Tuning a minibinder against a VRR-NUC domain-containing protein

The target was a VRR-NUC domain-containing protein: MPKSNKKIRNATECKSGNLTFKSQLEKSVYNTLVEQGFNPQYEPRTYELWGGFIPLTPFYDKETDTQQAKRIKSGDTVKNRMLVLKTGKIIGIRYTPDFYFRYGKLDVYIEAKGIENDVFYIKKKLFRKYLDDWFIKTKQHSIYFEIYTKKQLLQAIEIIKEYEPTLSKDSTESTMSTT

The starting binder was a helical design of 68 residues: SLSPQEQEFYEKNYDDMMDEVQERAEEYAAKNGGKITRAKFEELIREELTKRGASEAVIQEAIRDVLN

This is the structural model for those sequences.
């Protein structure tokens, strides 16, 4: 599987029907969800979790390979990378959950990971905040799983089935809240 | 790349292999300050697939699939 940076792999891509998955784990998750009677969508939506902006504060970082090559070609052959002013727009932080499906009144999000990485660590915090804000605004219930194995997926399915009915049983409190 | 037979082998053994690898990785991390290196994780993948009779090609693909 490529790491979270979406590297292209030389290995055979994992396929199920008309879908191509980025890892064997994602293929296993999809197939298991379908076998269990769910209707999972694979990477159906990208969320902007933190907006991009044009910075006002000067930021200097090391030159890129391209900038270094131009500098050396022009005669400045200092071997260390020079600091250059970075002037471009800061791209926002975007996140695409691996799987989404609805189960009764519950929106279910699943992220399938082979090994944890630093970029996802930050994105999951931002997405958890997004889901909380969404619930506060709309009262739409969600549940979010990070799984690494089929055993964990099967446990998540049990949790979903146990949790969703409790939302239905809370209708009196919900009715009072909306009044 | 994997032959069709090797791909089928990997698909059939993936879930059980990763359940065990992850359990062993967690046990190792608990004994080593909450950490596991990529090299150790690769070793666990190799050991579990070797137990199951995987070819070297399957082992290398699993390492690329899981860690890259």
């Amino acid at each position: 599987m490529p790491k979270s940076n979406k590297k292209i792999r030389n290995a055979t891509e994992c396929k199920s029907g008309n879908l191509t998955f980025k890892s064997q784990l994602e293929k296993s998750v999809y197939n298991t969800l379908v076998e269990q009677g769910f209707n999972p969508q694979y990477e159906p939506r990208t969320y902007e979790l933190w907006g991009g902006f044009i910075p006002l504060t000067p930021f200097y970082d090391k030159e890129t390979d391209t900038q270094q090559a131009k500098r050396i070609k022009s005669g400045d052959t200092v071997k260390n990378r020079m600091l250059v002013l970075k002037t471009g727009k800061i791209i926002g932080i975007r996140y695409t959950p691996d799987f989404y499906f609805r189960y009764g009144k519950l929106d279910v999000y699943i992220e399938a990971k082979g090994i944890e990485n630093d970029v996802f660590y930050i994105k999951k915090k931002l997405f958890r905040k997004y889901l909380d804000d969404w619930f506060i605004k709309t009262k739409q219930h969600s549940i979010y799983f990070e799984i690494y194995t089929k055993k964990q997926l099967l446990q998540a399915i049990e949790i979903i089935k146990e949790y969703e009915p409790t939302l239905s049983k809370d209708s009196t409190e919900s009715t009072m809240s909306t009044t | 790349s994997l032959s069709p037979q090797e791909q089928e082998f990997y698909e059939k053994n993936y879930d059980d292999m990763m359940d065990e690898v992850q359990e062993r990785a967690e046990e190792y991390a608990a004994k080593n300050g909450g950490k596991i290196t990529r090299a150790k994780f690769e070793e666990l993948i190799r050991e579990e697939l070797t137990k199951r009779g995987a070819s070297e090609a399957v082992i290398q693909e699993a390492i690329r699939d899981v860690l890259n």

The site combined a target helix bearing Gln24, Leu25, Lys27 and Ser28, a loop from Gly114 to Glu116, and the stretch from Tyr148 to Lys151. The binder met it with its first and third helices. Every structure here was predicted, and every verdict on binding was computed from those structures, not measured. Each design was made from, and compared with, the best so far, called the template. Swaps always refer to the binder.

Design 1, Ala29Arg + Leu67His, ranked better and became the template. Arg29, in the first helix, found no steady partner, and His67, in the third, only grazed the target's Ile115, where leucine had packed. Meanwhile the binder's Phe41 settled against Ile115, and its Asn68 hydrogen-bonded to the backbone of target Lys22. Neither swap could be credited alone.

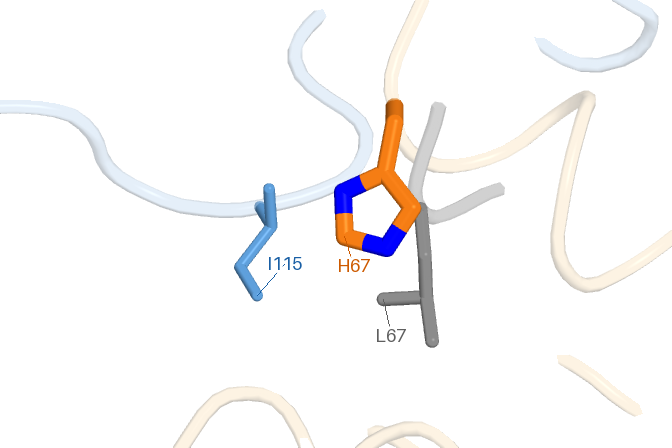
Leu67His beside target Ile115, with the old side chain gray, the new one orange and target residues blue. Each close-up shows one of several predicted models, with close polar atoms joined by dashes; the text follows the consensus of the predictions, so the two can differ.

Design 2, Leu2Asn + Asp15Pro + Gln22Lys + Glu61Tyr, scored far below the template. In the first helix, Pro15 gave up the aspartate's hydrogen bond to target Ser28 and salt bridge to Lys150. Proline also tends to disrupt helices, making it a plausible culprit, although Lys22 had shifted the binder's backbone hydrogen bonding from target Gly114 to Lys113 and Tyr148.

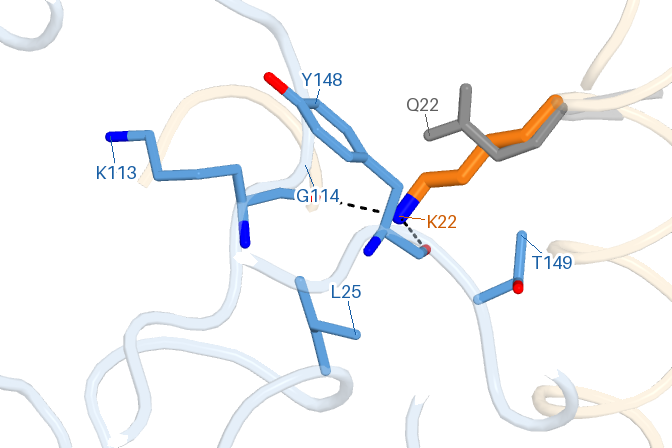
Gln22Lys with target Lys113, Gly114, Tyr148 and Thr149.

With design 3, Tyr14Phe + Asp15Phe + Glu61Phe + His67Leu, predicted binding improved, and all four swaps were carried forward. Phe14 kept the packing on target Gln24 and Leu25. Phe15 traded polar bonds for packing against Ser28, Val29 and Lys150, whose long side chain offers a ring some hydrocarbon surface. The restored Leu67 lay against target Ile115 again, while Phe61 had no steady contact. The gain belonged to the set.

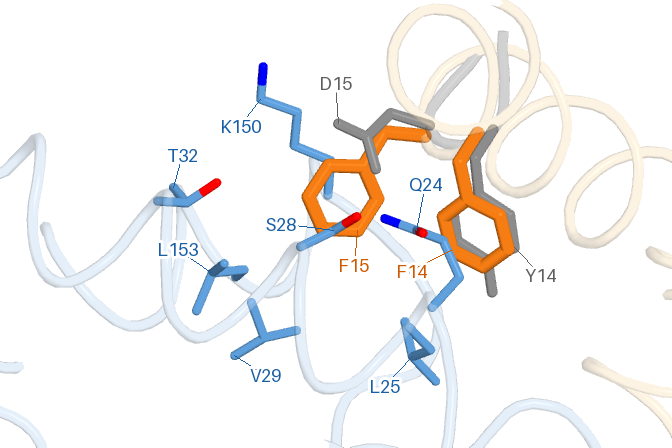
Asp15Phe and Tyr14Phe with target Gln24, Leu25, Ser28, Val29 and Lys150.

Design 4, Gln7Glu + Tyr10Trp + Gln22Glu + Asn68Asp, ranked far worse. Glu22 still rested on target Tyr148 and Thr149 but lost the hydrogen bond to the Gly114 backbone, perhaps because glutamate lacks glutamine's donor group. Trp10 added a hydrogen bond to target Gln24, which did not rescue the combination.

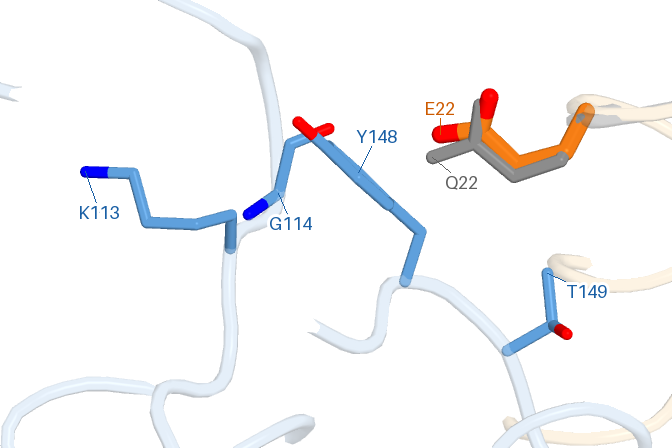
Gln22Glu with target Gly114, Tyr148 and Thr149.

Design 5, Met18Gln alone, was predicted to stabilize the complex and became the template. Methionine, midway along the first helix, had only brushed target Gly114. Glutamine hydrogen-bonded to the backbones of both Gly114 and Tyr148, suggesting that this spot rewarded an amide able to link two target loops. In this template the binder's Arg29 also formed a salt bridge with target Glu116.

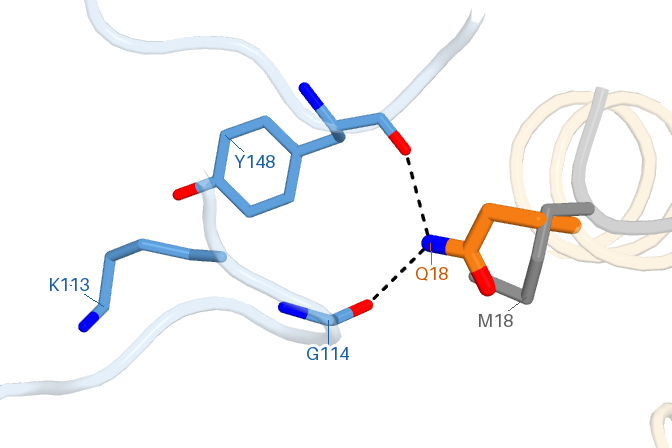
Met18Gln with target Lys113, Gly114 and Tyr148.

Design 6, Ser1Gln + Glu11Asp + Asp19Glu + Arg29Leu, was much less likely to bind, by the model. In the first helix, the shorter Asp11 kept the salt bridge to target Lys27 but no longer packed against it or Gln24. Glu19 lost contact with target Lys150, and Leu29 could not pair with Glu116. Any of these might have contributed.

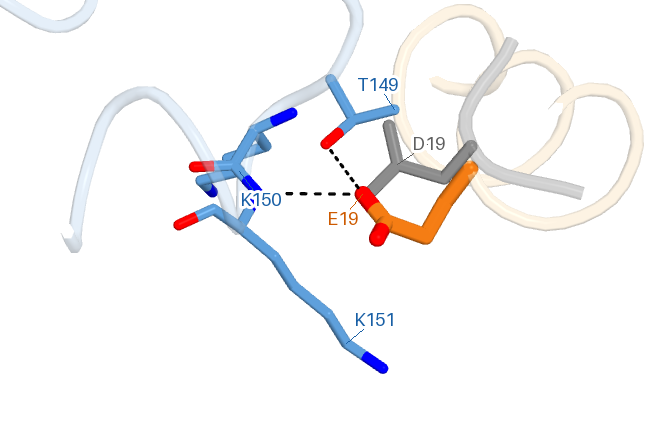
Asp19Glu with target Thr149, Lys150 and Lys151.

Design 7, Phe15Asp, left predicted binding about unchanged, and the template kept phenylalanine. Aspartate recovered its hydrogen bond to target Ser28 and salt bridge to Lys150, while giving up contact with Val29. Polar bonds and aromatic packing seemed to be comparable solutions here, which cautioned against crediting Phe15 for design 3.

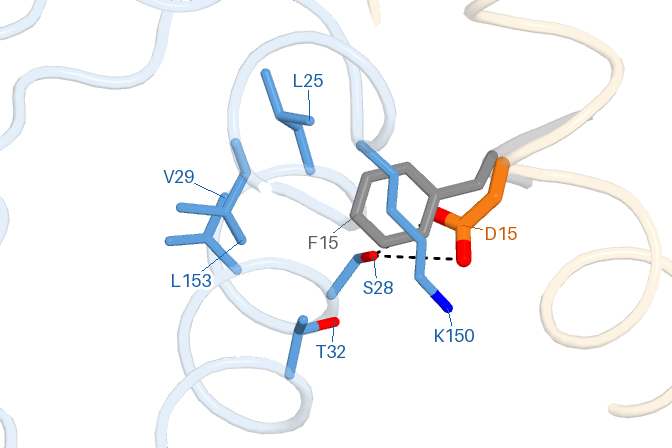
Phe15Asp with target Ser28, Val29 and Lys150.

Design 8, Asp65Thr, was predicted to destabilize the complex severely. From the third helix, aspartate had packed against target Ser23 and Gln24 and hydrogen-bonded to the Gln24 backbone. Threonine made no steady contact. A carboxylate is well suited to the exposed backbone amides at the start of a helix, which probably explained why one swap cost so much.

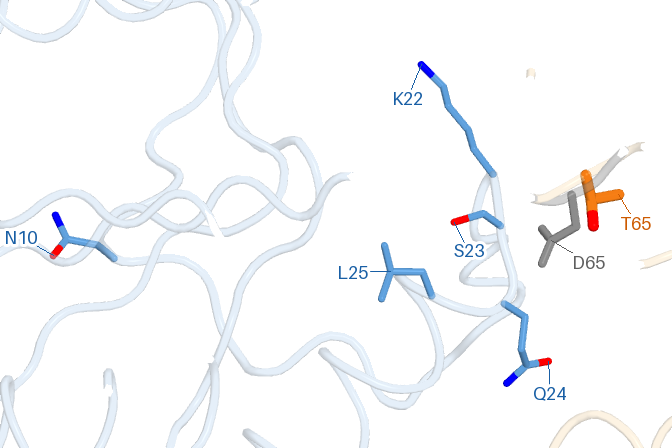
Asp65Thr with target Lys22, Ser23, Gln24 and Leu25.

Design 9, Leu2Tyr + Glu11Gln + Glu26Asp + Arg29Leu, fell far below the template. Gln11 reduced the salt bridge with target Lys27 to a hydrogen bond, and Leu29 lost the bridge to Glu116. New packing of Tyr2 on target Glu13 did not compensate. As in design 6, binder positions 11 and 29 changed together, so their effects could not be separated.

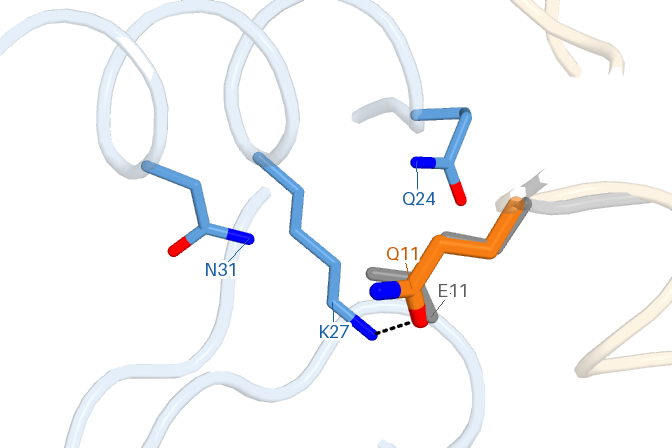
Glu11Gln with target Gln24, Lys27 and Asn31.

For design 10, Phe14Tyr + Arg38Ala, predicted binding was reduced. Tyr14 packed on target Gln24 and Leu25 as phenylalanine had, and Arg38, in the second helix, had only skimmed target Ile115 before its removal. The contacts did not explain the drop.

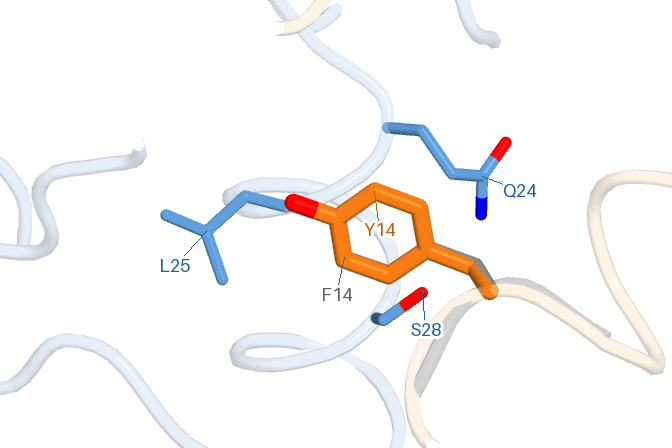
Phe14Tyr with target Gln24, Leu25 and Ser28.

Design 11, Phe14Tyr + Glu26Phe + Phe41Trp + Asp65Asn, ranked far worse, and the model could not place it reliably, so its contacts were unknown. It had enlarged the ring that rested on target Ile115 and removed the charge facing the Gln24 backbone. The latter fitted the lesson of design 8, without being isolated.

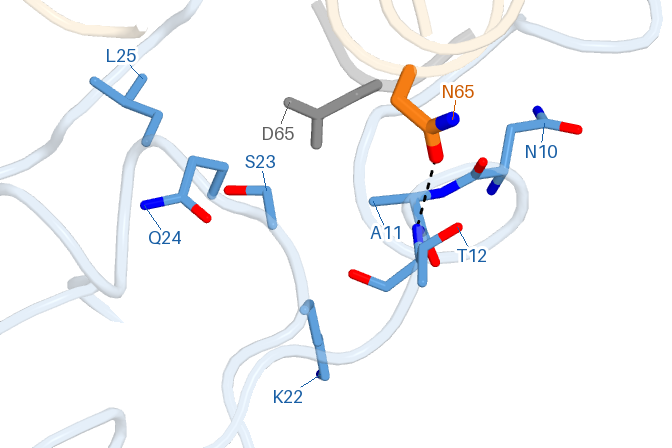
Asp65Asn with target Lys22, Ser23, Gln24 and Leu25.

Design 12, Leu2Val + Phe15Tyr + Asp19Arg + Val66Ala, scored far below the template. Tyr15 gained hydrogen bonds to target Thr32 and the backbones of Ser28 and Val29. Arg19, however, lost the aspartate's bonds to the backbones of target Lys150 and Lys151, and a positive charge probably suited those lysines poorly. In the third helix, Ala66 left target Gly114, and Leu67 came away from Ile115.

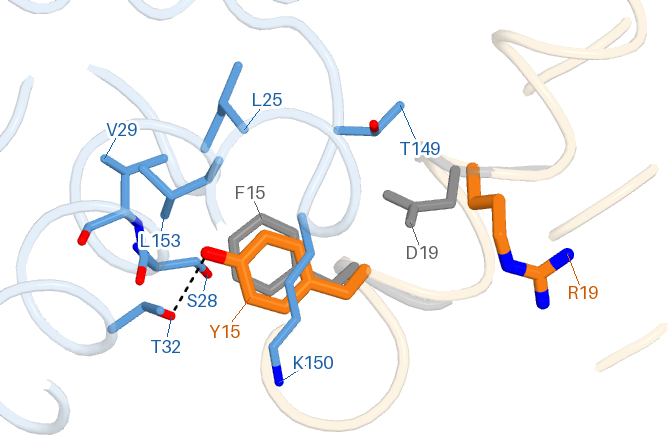
Phe15Tyr and Asp19Arg with target Ser28, Val29, Thr32, Thr149 and Lys150.

Design 13, Asp19Glu + Asn68Ser, ranked about level and was not adopted. Glu19 exchanged its backbone bonds for a hydrogen bond to target Thr149 and packed on Lys151, while the terminal Ser68 stayed free. Either acid seemed acceptable at position 19, which pointed to the other swaps as the trouble in design 6.

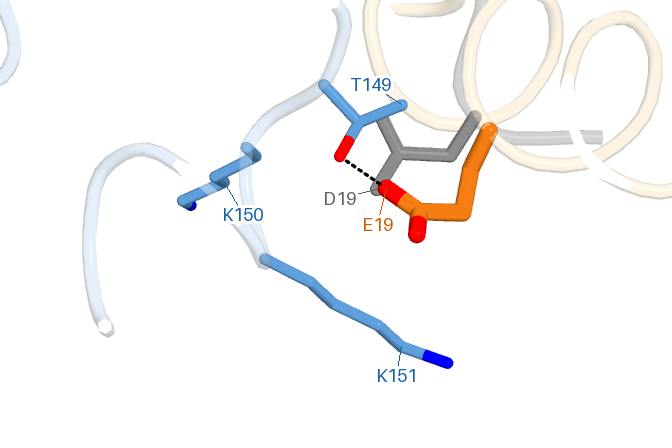
Asp19Glu with target Thr149, Lys150 and Lys151.

Design 14, Gln18Tyr, was less likely to bind, by the model. Tyrosine packed on target Leu25, Gly114 and Tyr148 and hydrogen-bonded to the backbones of Lys113 and Tyr148. Yet the hydrogen bond to Gly114 vanished, as did the binder's Val66 contact there. The ring may have been too bulky for a space that glutamine fitted.

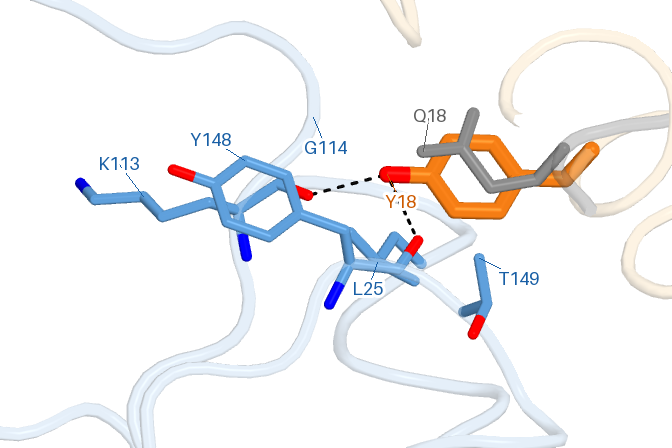
Gln18Tyr with target Leu25, Lys113, Gly114 and Tyr148.

With design 15, Glu11Arg + Gln18Met + Asp65Phe + Asn68His, predicted binding dropped steeply, and no trustworthy arrangement emerged. Judging from the template, it had put a positive charge opposite target Lys27, undone the amide link between Gly114 and Tyr148, and removed the carboxylate beside Gln24.

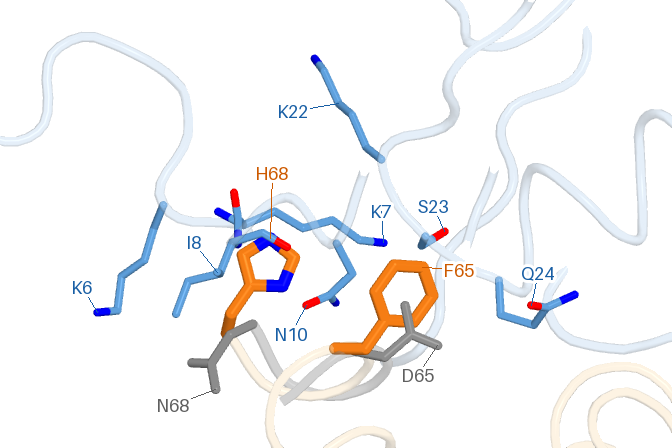
Asp65Phe and Asn68His, laid onto the template's pose, with target Lys7, Lys22, Ser23 and Gln24.

Design 16, Gln7His + Glu26Lys, scored about the same as the template, which stayed in place. Neither new residue in the first helix made a steady contact. Glu26 had sat near the like-charged target Glu116, but removing that apparent repulsion brought no evident benefit.

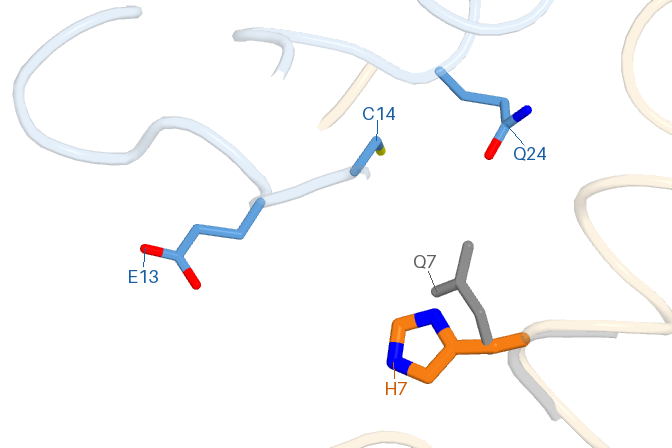
Gln7His with target Glu13, Cys14 and Gln24.

Design 17, Ser1His + Gln7His, left predicted binding essentially unchanged and was set aside. Neither the binder's first residue nor position 7 engaged the target, before or after.

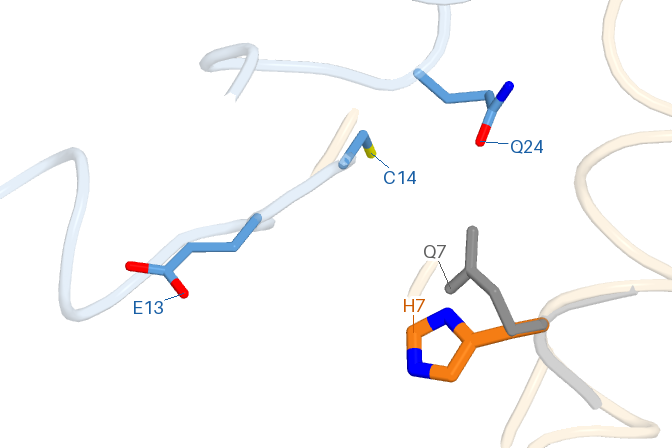
Gln7His with target Glu13, Cys14 and Gln24.

Design 18, Gln7Tyr, also ranked level, so the template stood. Even this larger ring found no lasting partner, suggesting that position 7 lay outside the working interface.

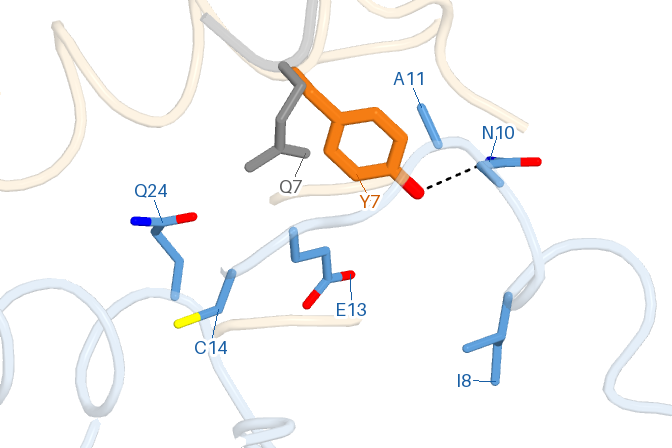
Gln7Tyr with target Asn10, Glu13, Cys14 and Gln24.

The best overall was design 5, which ranked far better than the start and had a confidently predicted interface. It carried Tyr14Phe + Asp15Phe + Met18Gln + Ala29Arg + Glu61Phe, with Leu67 restored.

Its sequence was: SLSPQEQEFYEKNFFDMQDEVQERAEEYRAKNGGKITRAKFEELIREELTKRGASEAVIQFAIRDVLN

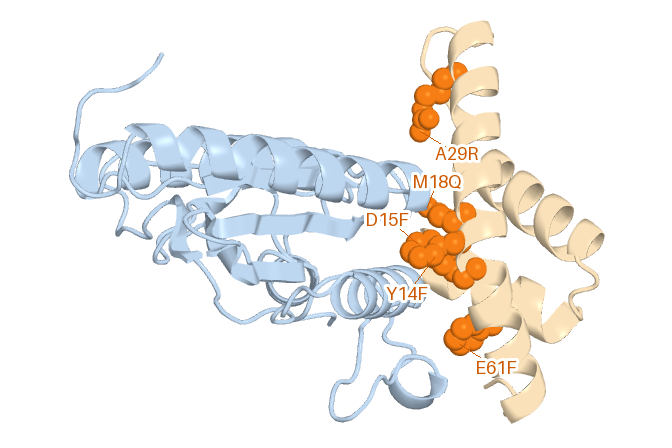
The final complex, with the target pale blue, the binder pale orange and side chains that differ from the start as orange spheres.

The predictions favored, most clearly, two polar binder residues that engaged the target's backbone: Asp65 at Gln24, and Gln18 between Gly114 and Tyr148. Along the first helix they also favored an acid at 19 near target Thr149 to Lys151, and either phenylalanine or aspartate at 15. With less direct evidence, they supported Gln22 at target Gly114, and Glu11 and Arg29 opposite target Lys27 and Glu116. Packing came from binder Tyr10 and Phe14 around target Gln24 and Leu25, and from Phe41, Val66 and Leu67 on the Gly114 and Ile115 loop.

The predictions argued against replacing Asp65 and against methionine or tyrosine at 18. Proline at 15 and arginine at 11 or 19 appeared only in combinations that ranked far worse, so they remained suspects. Swaps at position 7 offered little, and extra contacts alone did not ensure better predicted binding.